# Minibinder variants against a PIN family toxin

A tryptophan on one of the target's helices marks this binding site, with nonpolar side chains and an arginine nearby and a group of aspartates farther along. The target is a putative PIN family toxin component of a toxin-antitoxin system, and the binder is a helical protein of 65 residues. The structures and effects described here are all model predictions, untested by experiment.

Target sequence: MPVVVIDTNLIIAGRWKRDSSSNRIIDRVIEGKLKAVYTTETKNENLYILEKVKAPKDYIDKILRFYRVSKKVYSKRKITACPDKADNRFLEVAVAGKADYIITSDRDLLDMREFEGVKILKPGAFERLYNIHFGR

Starting binder: GDERRRDFDEFAEHMAELALPNPKRRKLFLSVAGDVFPDLTWEEFEKILKEFIRENGLEKYLKYL

Predicted structure:
Amino acid sequence: MPVVVIDTNLIIAGRWKRDSSSNRIIDRVIEGKLKAVYTTETKNENLYILEKVKAPKDYIDKILRFYRVSKKVYSKRKITACPDKADNRFLEVAVAGKADYIITSDRDLLDMREFEGVKILKPGAFERLYNIHFGR
Amino acid sequence: GDERRRDFDEFAEHMAELALPNPKRRKLFLSVAGDVFPDLTWEEFEKILKEFIRENGLEKYLKYL
Repeated sequence: MPVVVIDTNLIIAGRWKRDSSSNRIIDRVIEGKLKAVYTTETKNENLYILEKVKAPKDYIDKILRFYRVSKKVYSKRKITACPDKADNRFLEVAVAGKADYIITSDRDLLDMREFEGVKILKPGAFERLYNIHFGR
Repeated sequence: GDERRRDFDEFAEHMAELALPNPKRRKLFLSVAGDVFPDLTWEEFEKILKEFIRENGLEKYLKYL
């Protein structure tokens, strides 16, 4: 079972587009078919942004279920590979959680392609990989 | 359709007010727009966003585009 880090943009995009690779990947985590890791800091930021964009209650409840089944990790290392501190936090989450993938639409992360064995993919690319190699 | 236009208008309002003045949030919402509106190039999205801003009295946010 692959271990993933889900970038903020996937969680926020699901507020507007429920039929998306981003939302299906979140569904796989909720269903126990994919394992996600997070930190309290990234969770709190994502929930704050969802509040500010007035996400529907049913979507907030879905994201709360996502976090409830995901594994909380604690960063032990400061990473400065990206100029943007928010991007570095996802690298830190991935290393702390021993993730196989970071799933993101962020160009700066995607341009890295890989960080210390962690592969960085768009949601659609990960979903295609998952269906071929890991899916049912 | 009317549902897609309503979704765009709602997204654009939040982007203008919440994200455009904040460089980190601007970057986040640009990546979100790529997922939500995958049939638009950035140039098309920006053009429509500027039109929305002008039509809805949000012109103070144009300086961030």

Mutations are always in the binder. Each variant is made from the running best and compared with it.

## The nonpolar faces of helices 1 and 2

L18F replaces a helix 1 leucine that rests against target K52. After this mutation, the binder is predicted to bind tighter. The ring keeps that contact and reaches target Y48 and I49, while binder F29 gains target W16 and I49. The larger side chain probably fills space that leucine leaves open. L18F is carried forward.

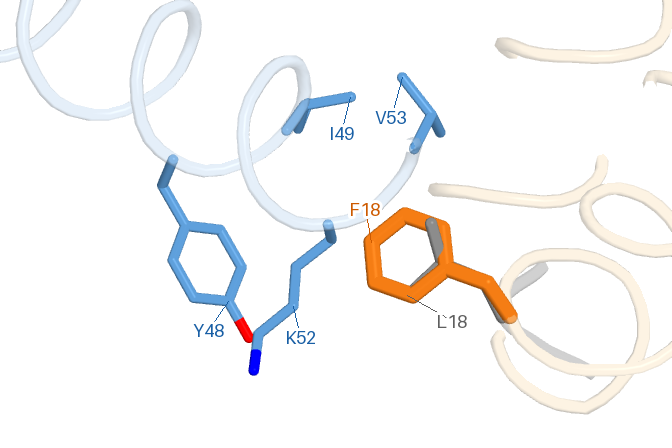
L18F beside target Y48, I49, K52 and V53, with the old side chain gray, the new one orange and target residues blue. Only one of the repeated predictions is pictured each time, with dashes for its possible hydrogen bonds; the discussion ignores those that don't recur across predictions.

V32Y changes a helix 2 valine seated against target N9, I12 and A13. In terms of predicted binding, it makes the binder far inferior to the running best. The tyrosine cannot be placed reliably, so its contacts are unknown, but it may simply be too large for this spot.

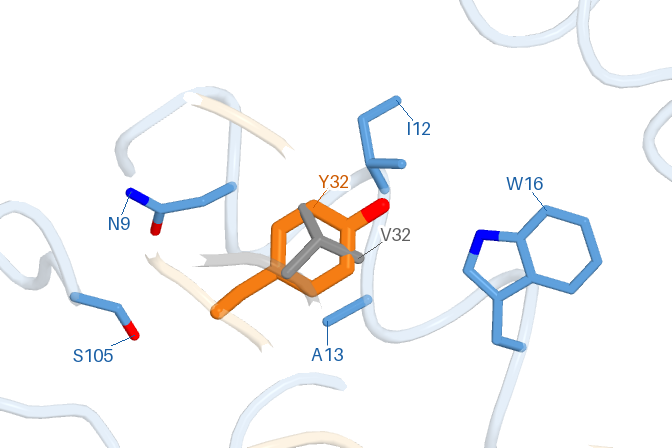
V32Y with target N9, I12, A13, W16 and S105.

L28A shortens the helix 2 leucine that lies on target T8 and N9. This is expected to make the variant a much looser binder than the running best. Alanine only grazes target T8, N9 and I12, which suggests that a methyl group is too short to cover this surface.

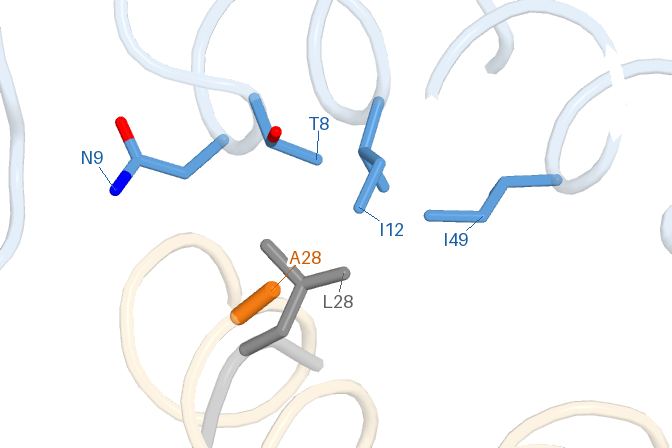
L28A with target T8, N9, I12 and I49.

## Around the target's tryptophan and arginine

E10R and H14F come together in helix 1, where E10 forms a salt bridge with target R15 and H14 lies against target W16 and V53. When the pair is introduced, predicted binding is weakened. F14 keeps the histidine's packing partners, but R10 finds no lasting contact. Putting a positive charge near the target's arginine is a plausible cause, though the two mutations are not separated.

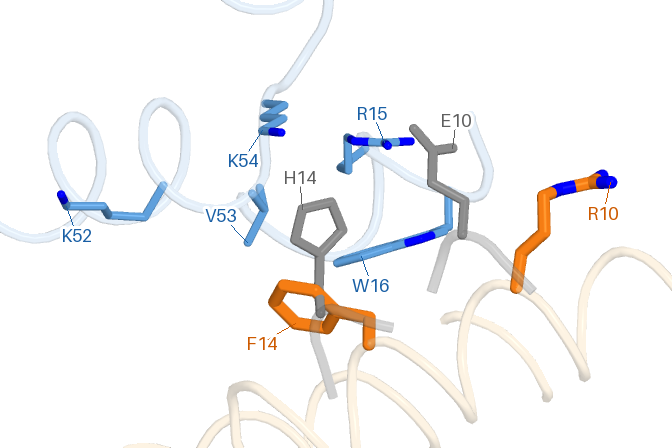
E10R and H14F with target R15, W16, K52, V53 and K54.

F11V removes a helix 1 ring that leans on target W16. The substitution reduces predicted affinity. Valine still touches the tryptophan, but binder E10 loses its salt bridge and binder F29 loses target W16 and I49. The ring may support its neighbors as well as making its own contact.

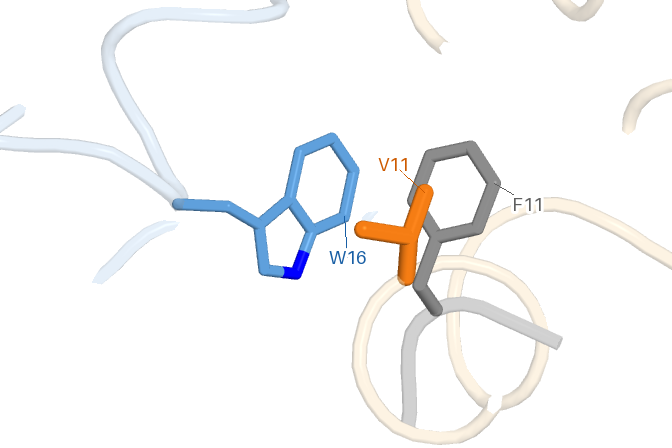
F11V with target W16.

L28M and V32L alter two helix 2 residues, the first touching target T8 and N9, the second target N9, I12 and A13. The predicted call is worse. L32 keeps the valine's partners, while M28 trades target N9 for target I49, which binder F29 no longer reaches. Both replacements are nonpolar, so shape seems to matter, but either could be responsible.

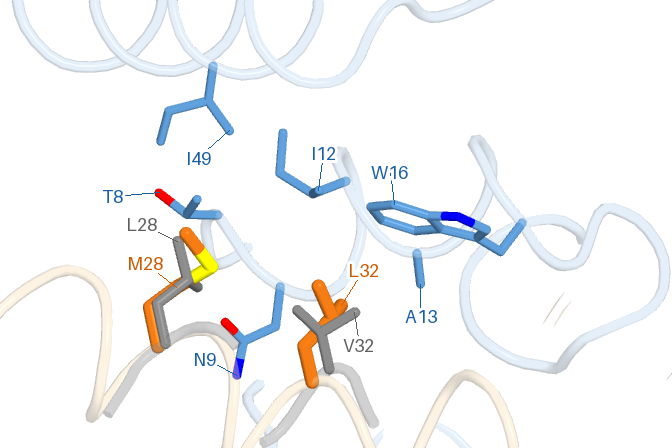
L28M and V32L with target T8, N9, I12, A13, W16 and I49.

E10G and F18Y remove the acid paired with target R15 and add a hydroxyl to the ring lying on target Y48, I49 and K52. After these mutations, the binder is predicted to bind more loosely. G10 merely brushes target W16, and Y18 sits on target K52 and V53. The missing salt bridge, glycine's low helix propensity and the altered ring contacts could each contribute.

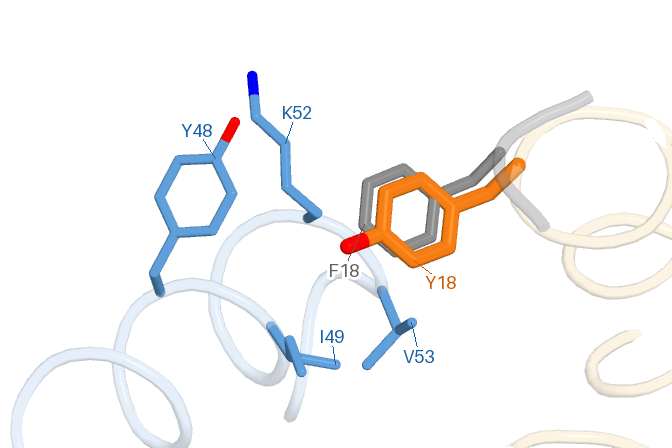
F18Y with target Y48, I49, K52 and V53.

H14S puts a small polar residue in place of the histidine against target W16 and V53. In modelled binding, this leaves the variant about on par with the running best. Serine touches the same residues, so the ring appears dispensable. The running best keeps H14.

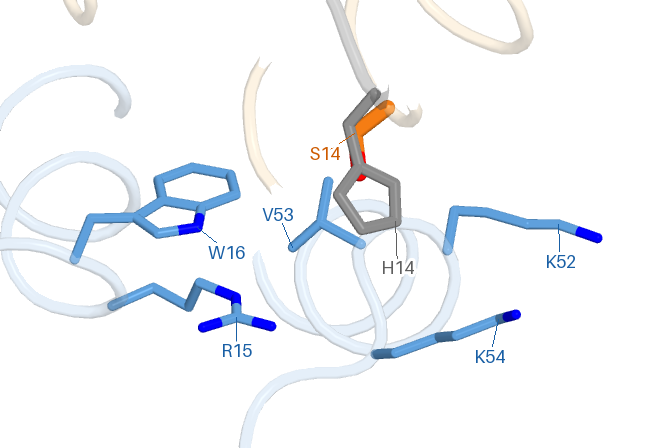
H14S with target R15, W16, K52, V53 and K54.

## The target's aspartate patch

S31K lengthens a helix 2 serine that touches target S105. It is expected to make the variant a tighter binder than the running best. The lysine runs along target N9 and D106 and forms salt bridges with target D84, D87 and D106. Binder K27 gives up its bridges to target D87, D106 and D108, so position 31 may be the better place from which to reach this acidic patch. S31K is carried forward.

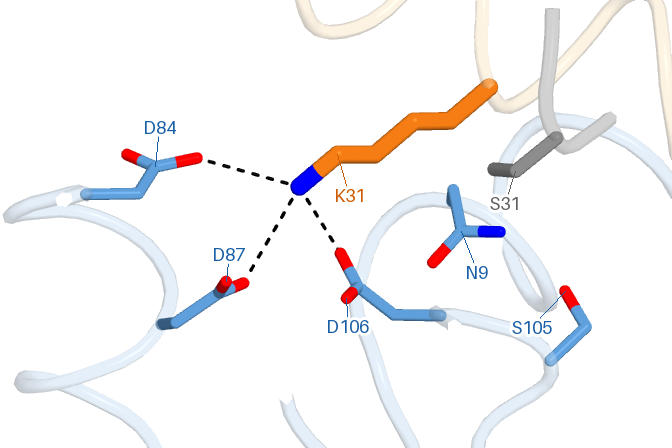
S31K with target N9, D84, D87, S105 and D106.

## The packing face and helix 3

F18P replaces the helix 1 ring that covers target Y48, I49 and K52. When it is introduced, modelled binding is greatly weakened. Proline makes no steady contact, and binder F29 loses target W16 and I49. Besides removing the ring, proline lacks a backbone amide hydrogen and may distort the helix.

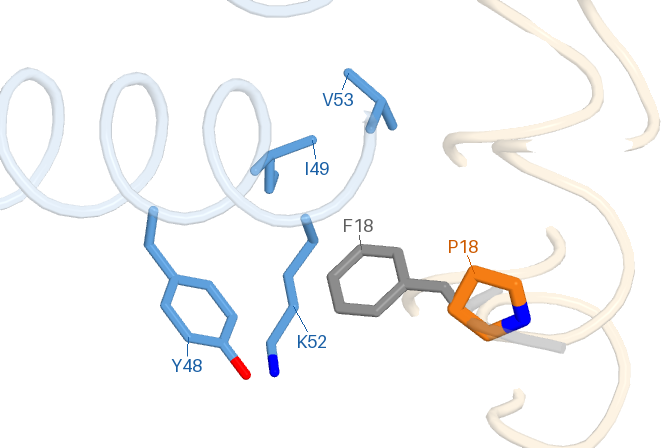
F18P with target Y48, I49, K52 and V53.

I48L changes a binder residue in helix 3 that has no regular contact with the target. The substitution is about neutral for predicted affinity. Leucine also stays off the target, as expected for a conservative change away from the interface. The running best keeps I48.

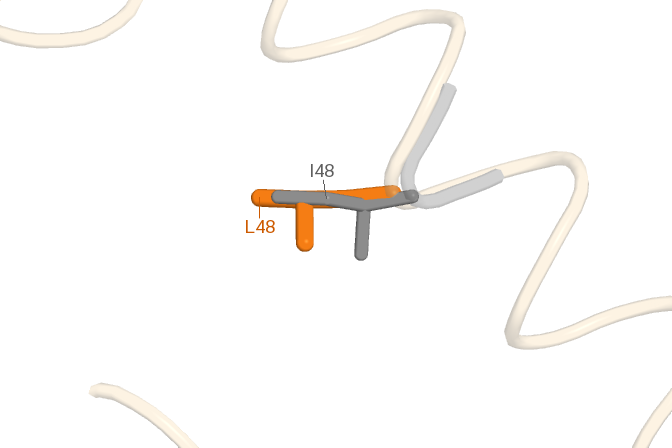
I48L, with no target residue near enough to draw.

L28F puts a ring in place of the leucine on target T8 and N9. The predicted call is far worse. Phenylalanine keeps those partners and adds target I12 and I49, while binder K31 loses target N9. The contacts alone do not explain so large a drop, although crowding is possible.

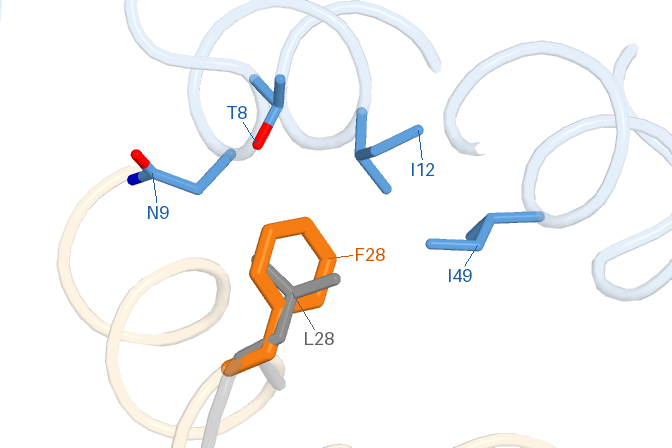
L28F with target T8, N9, I12 and I49.

## Along the target helix from T8 to W16

D7I and E10D change the early part of helix 1, where D7 has no lasting target contact and E10 pairs with target R15. After both mutations, the binder is predicted to bind tighter. I7 settles against target W16, and D10 keeps the salt bridge while adding a hydrogen bond to that tryptophan. The gain could come from extra nonpolar cover, the shorter acid or both. The pair is carried forward.

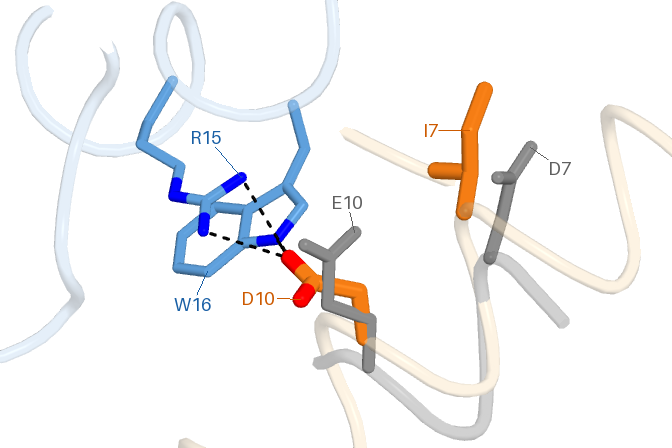
D7I and E10D with target R15 and W16.

L28H swaps the leucine against target T8 and N9 for a polar ring. In terms of computed binding, it makes the binder inferior to the running best. Histidine forms a hydrogen bond with target N9, which apparently does not repay the lost nonpolar packing.

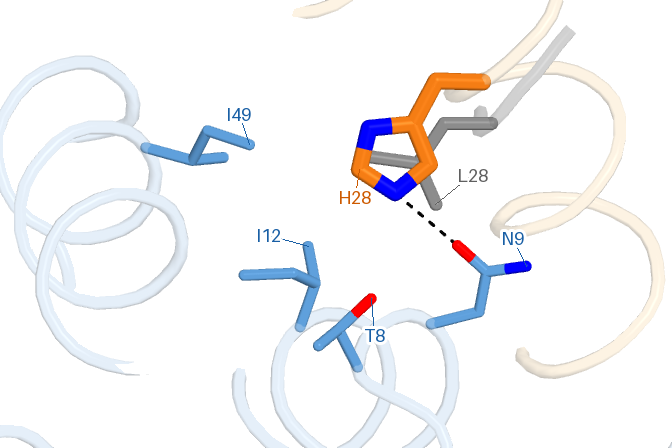
L28H with target T8, N9, I12 and I49.

D10Y replaces the aspartate that pairs with target R15 and hydrogen bonds to target W16. This is expected to make the variant a much looser binder than the running best. Tyrosine rests on the tryptophan but makes neither polar interaction. As a lone mutation, it supports the inference that an acid is valuable here.

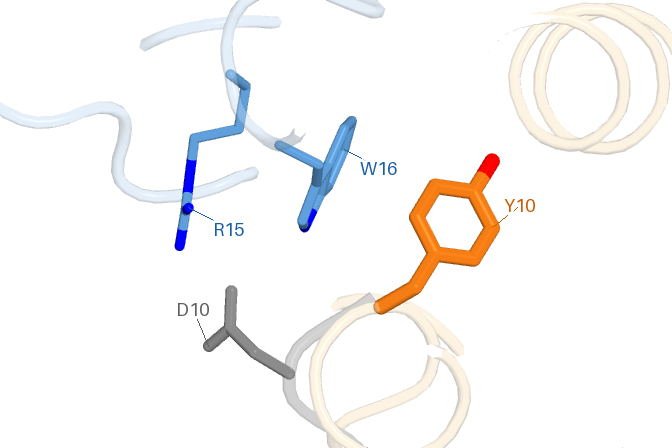
D10Y with target R15 and W16.

## Along the target helix from Y48 to V53

F18L restores the starting leucine where phenylalanine touches target Y48, I49 and K52. When it is introduced, predicted binding is weakened. Leucine reaches only target K52, and binder F29 loses target W16. The ring's broader reach therefore seems to remain useful alongside the later mutations.

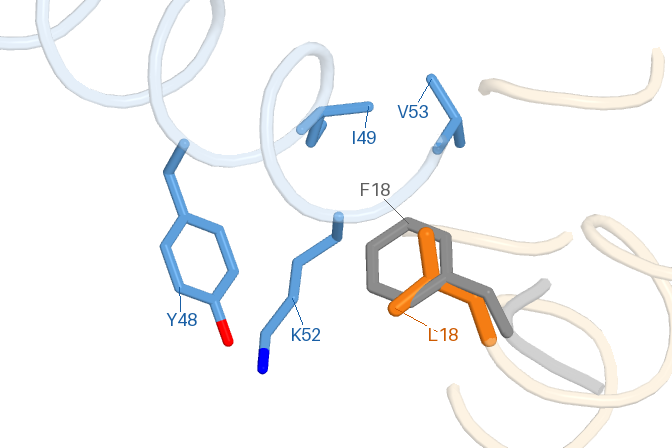
F18L with target Y48, I49, K52 and V53.

F29V shrinks the helix 2 residue that spans target W16, I49 and V53. The substitution sharply reduces predicted affinity. Valine holds no steady contact, binder H14 loses target W16, and binder L28 loses target N9. The ring probably links the tryptophan to the adjacent nonpolar surface and helps seat both binder helices.

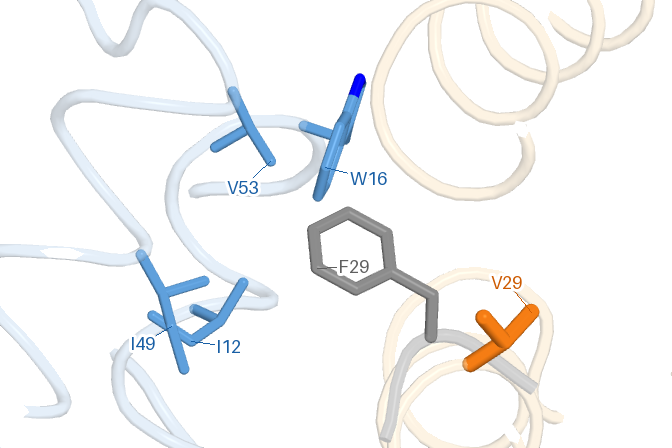
F29V with target I12, W16, I49 and V53.

## The whole interface

The best design overall carries D7I, E10D, L18F and S31K. It is predicted to bind far better than the start, and its interface is modelled with confidence.

Final binder: GDERRRIFDDFAEHMAEFALPNPKRRKLFLKVAGDVFPDLTWEEFEKILKEFIRENGLEKYLKYL

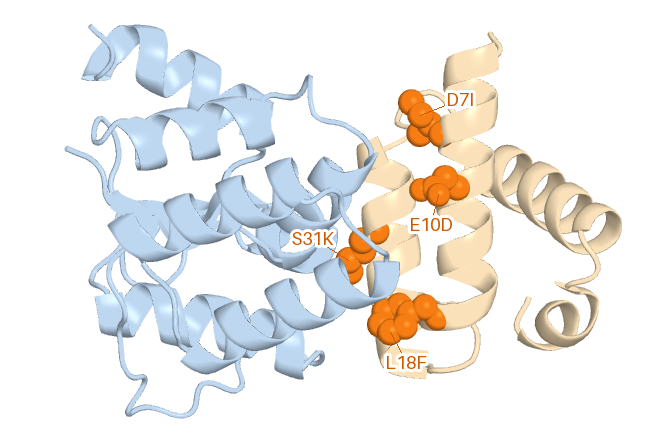
The final complex, with the target pale blue, the binder pale orange and side chains that differ from the start as orange spheres.

The predictions favor a binder that surrounds target W16 with nonpolar side chains, here I7, F11, F29, V32 and V36. They prefer phenylalanine to valine at binder positions 11 and 29, and favor phenylalanine at 18 to cover target Y48, I49 and K52. They also favor complementary charges: an acid at position 10 for target R15, and lysine at 31 for the target's aspartates.

Against target T8, N9, I12 and A13, the preferred residues are leucine at binder position 28 and valine at 32. Positions 14 and 48 tolerate serine and leucine, respectively. The predictions argue against shrinking the interface phenylalanines, putting proline at 18, removing the acid at 10, cutting 28 back to alanine, or placing a ring at 28 or 32.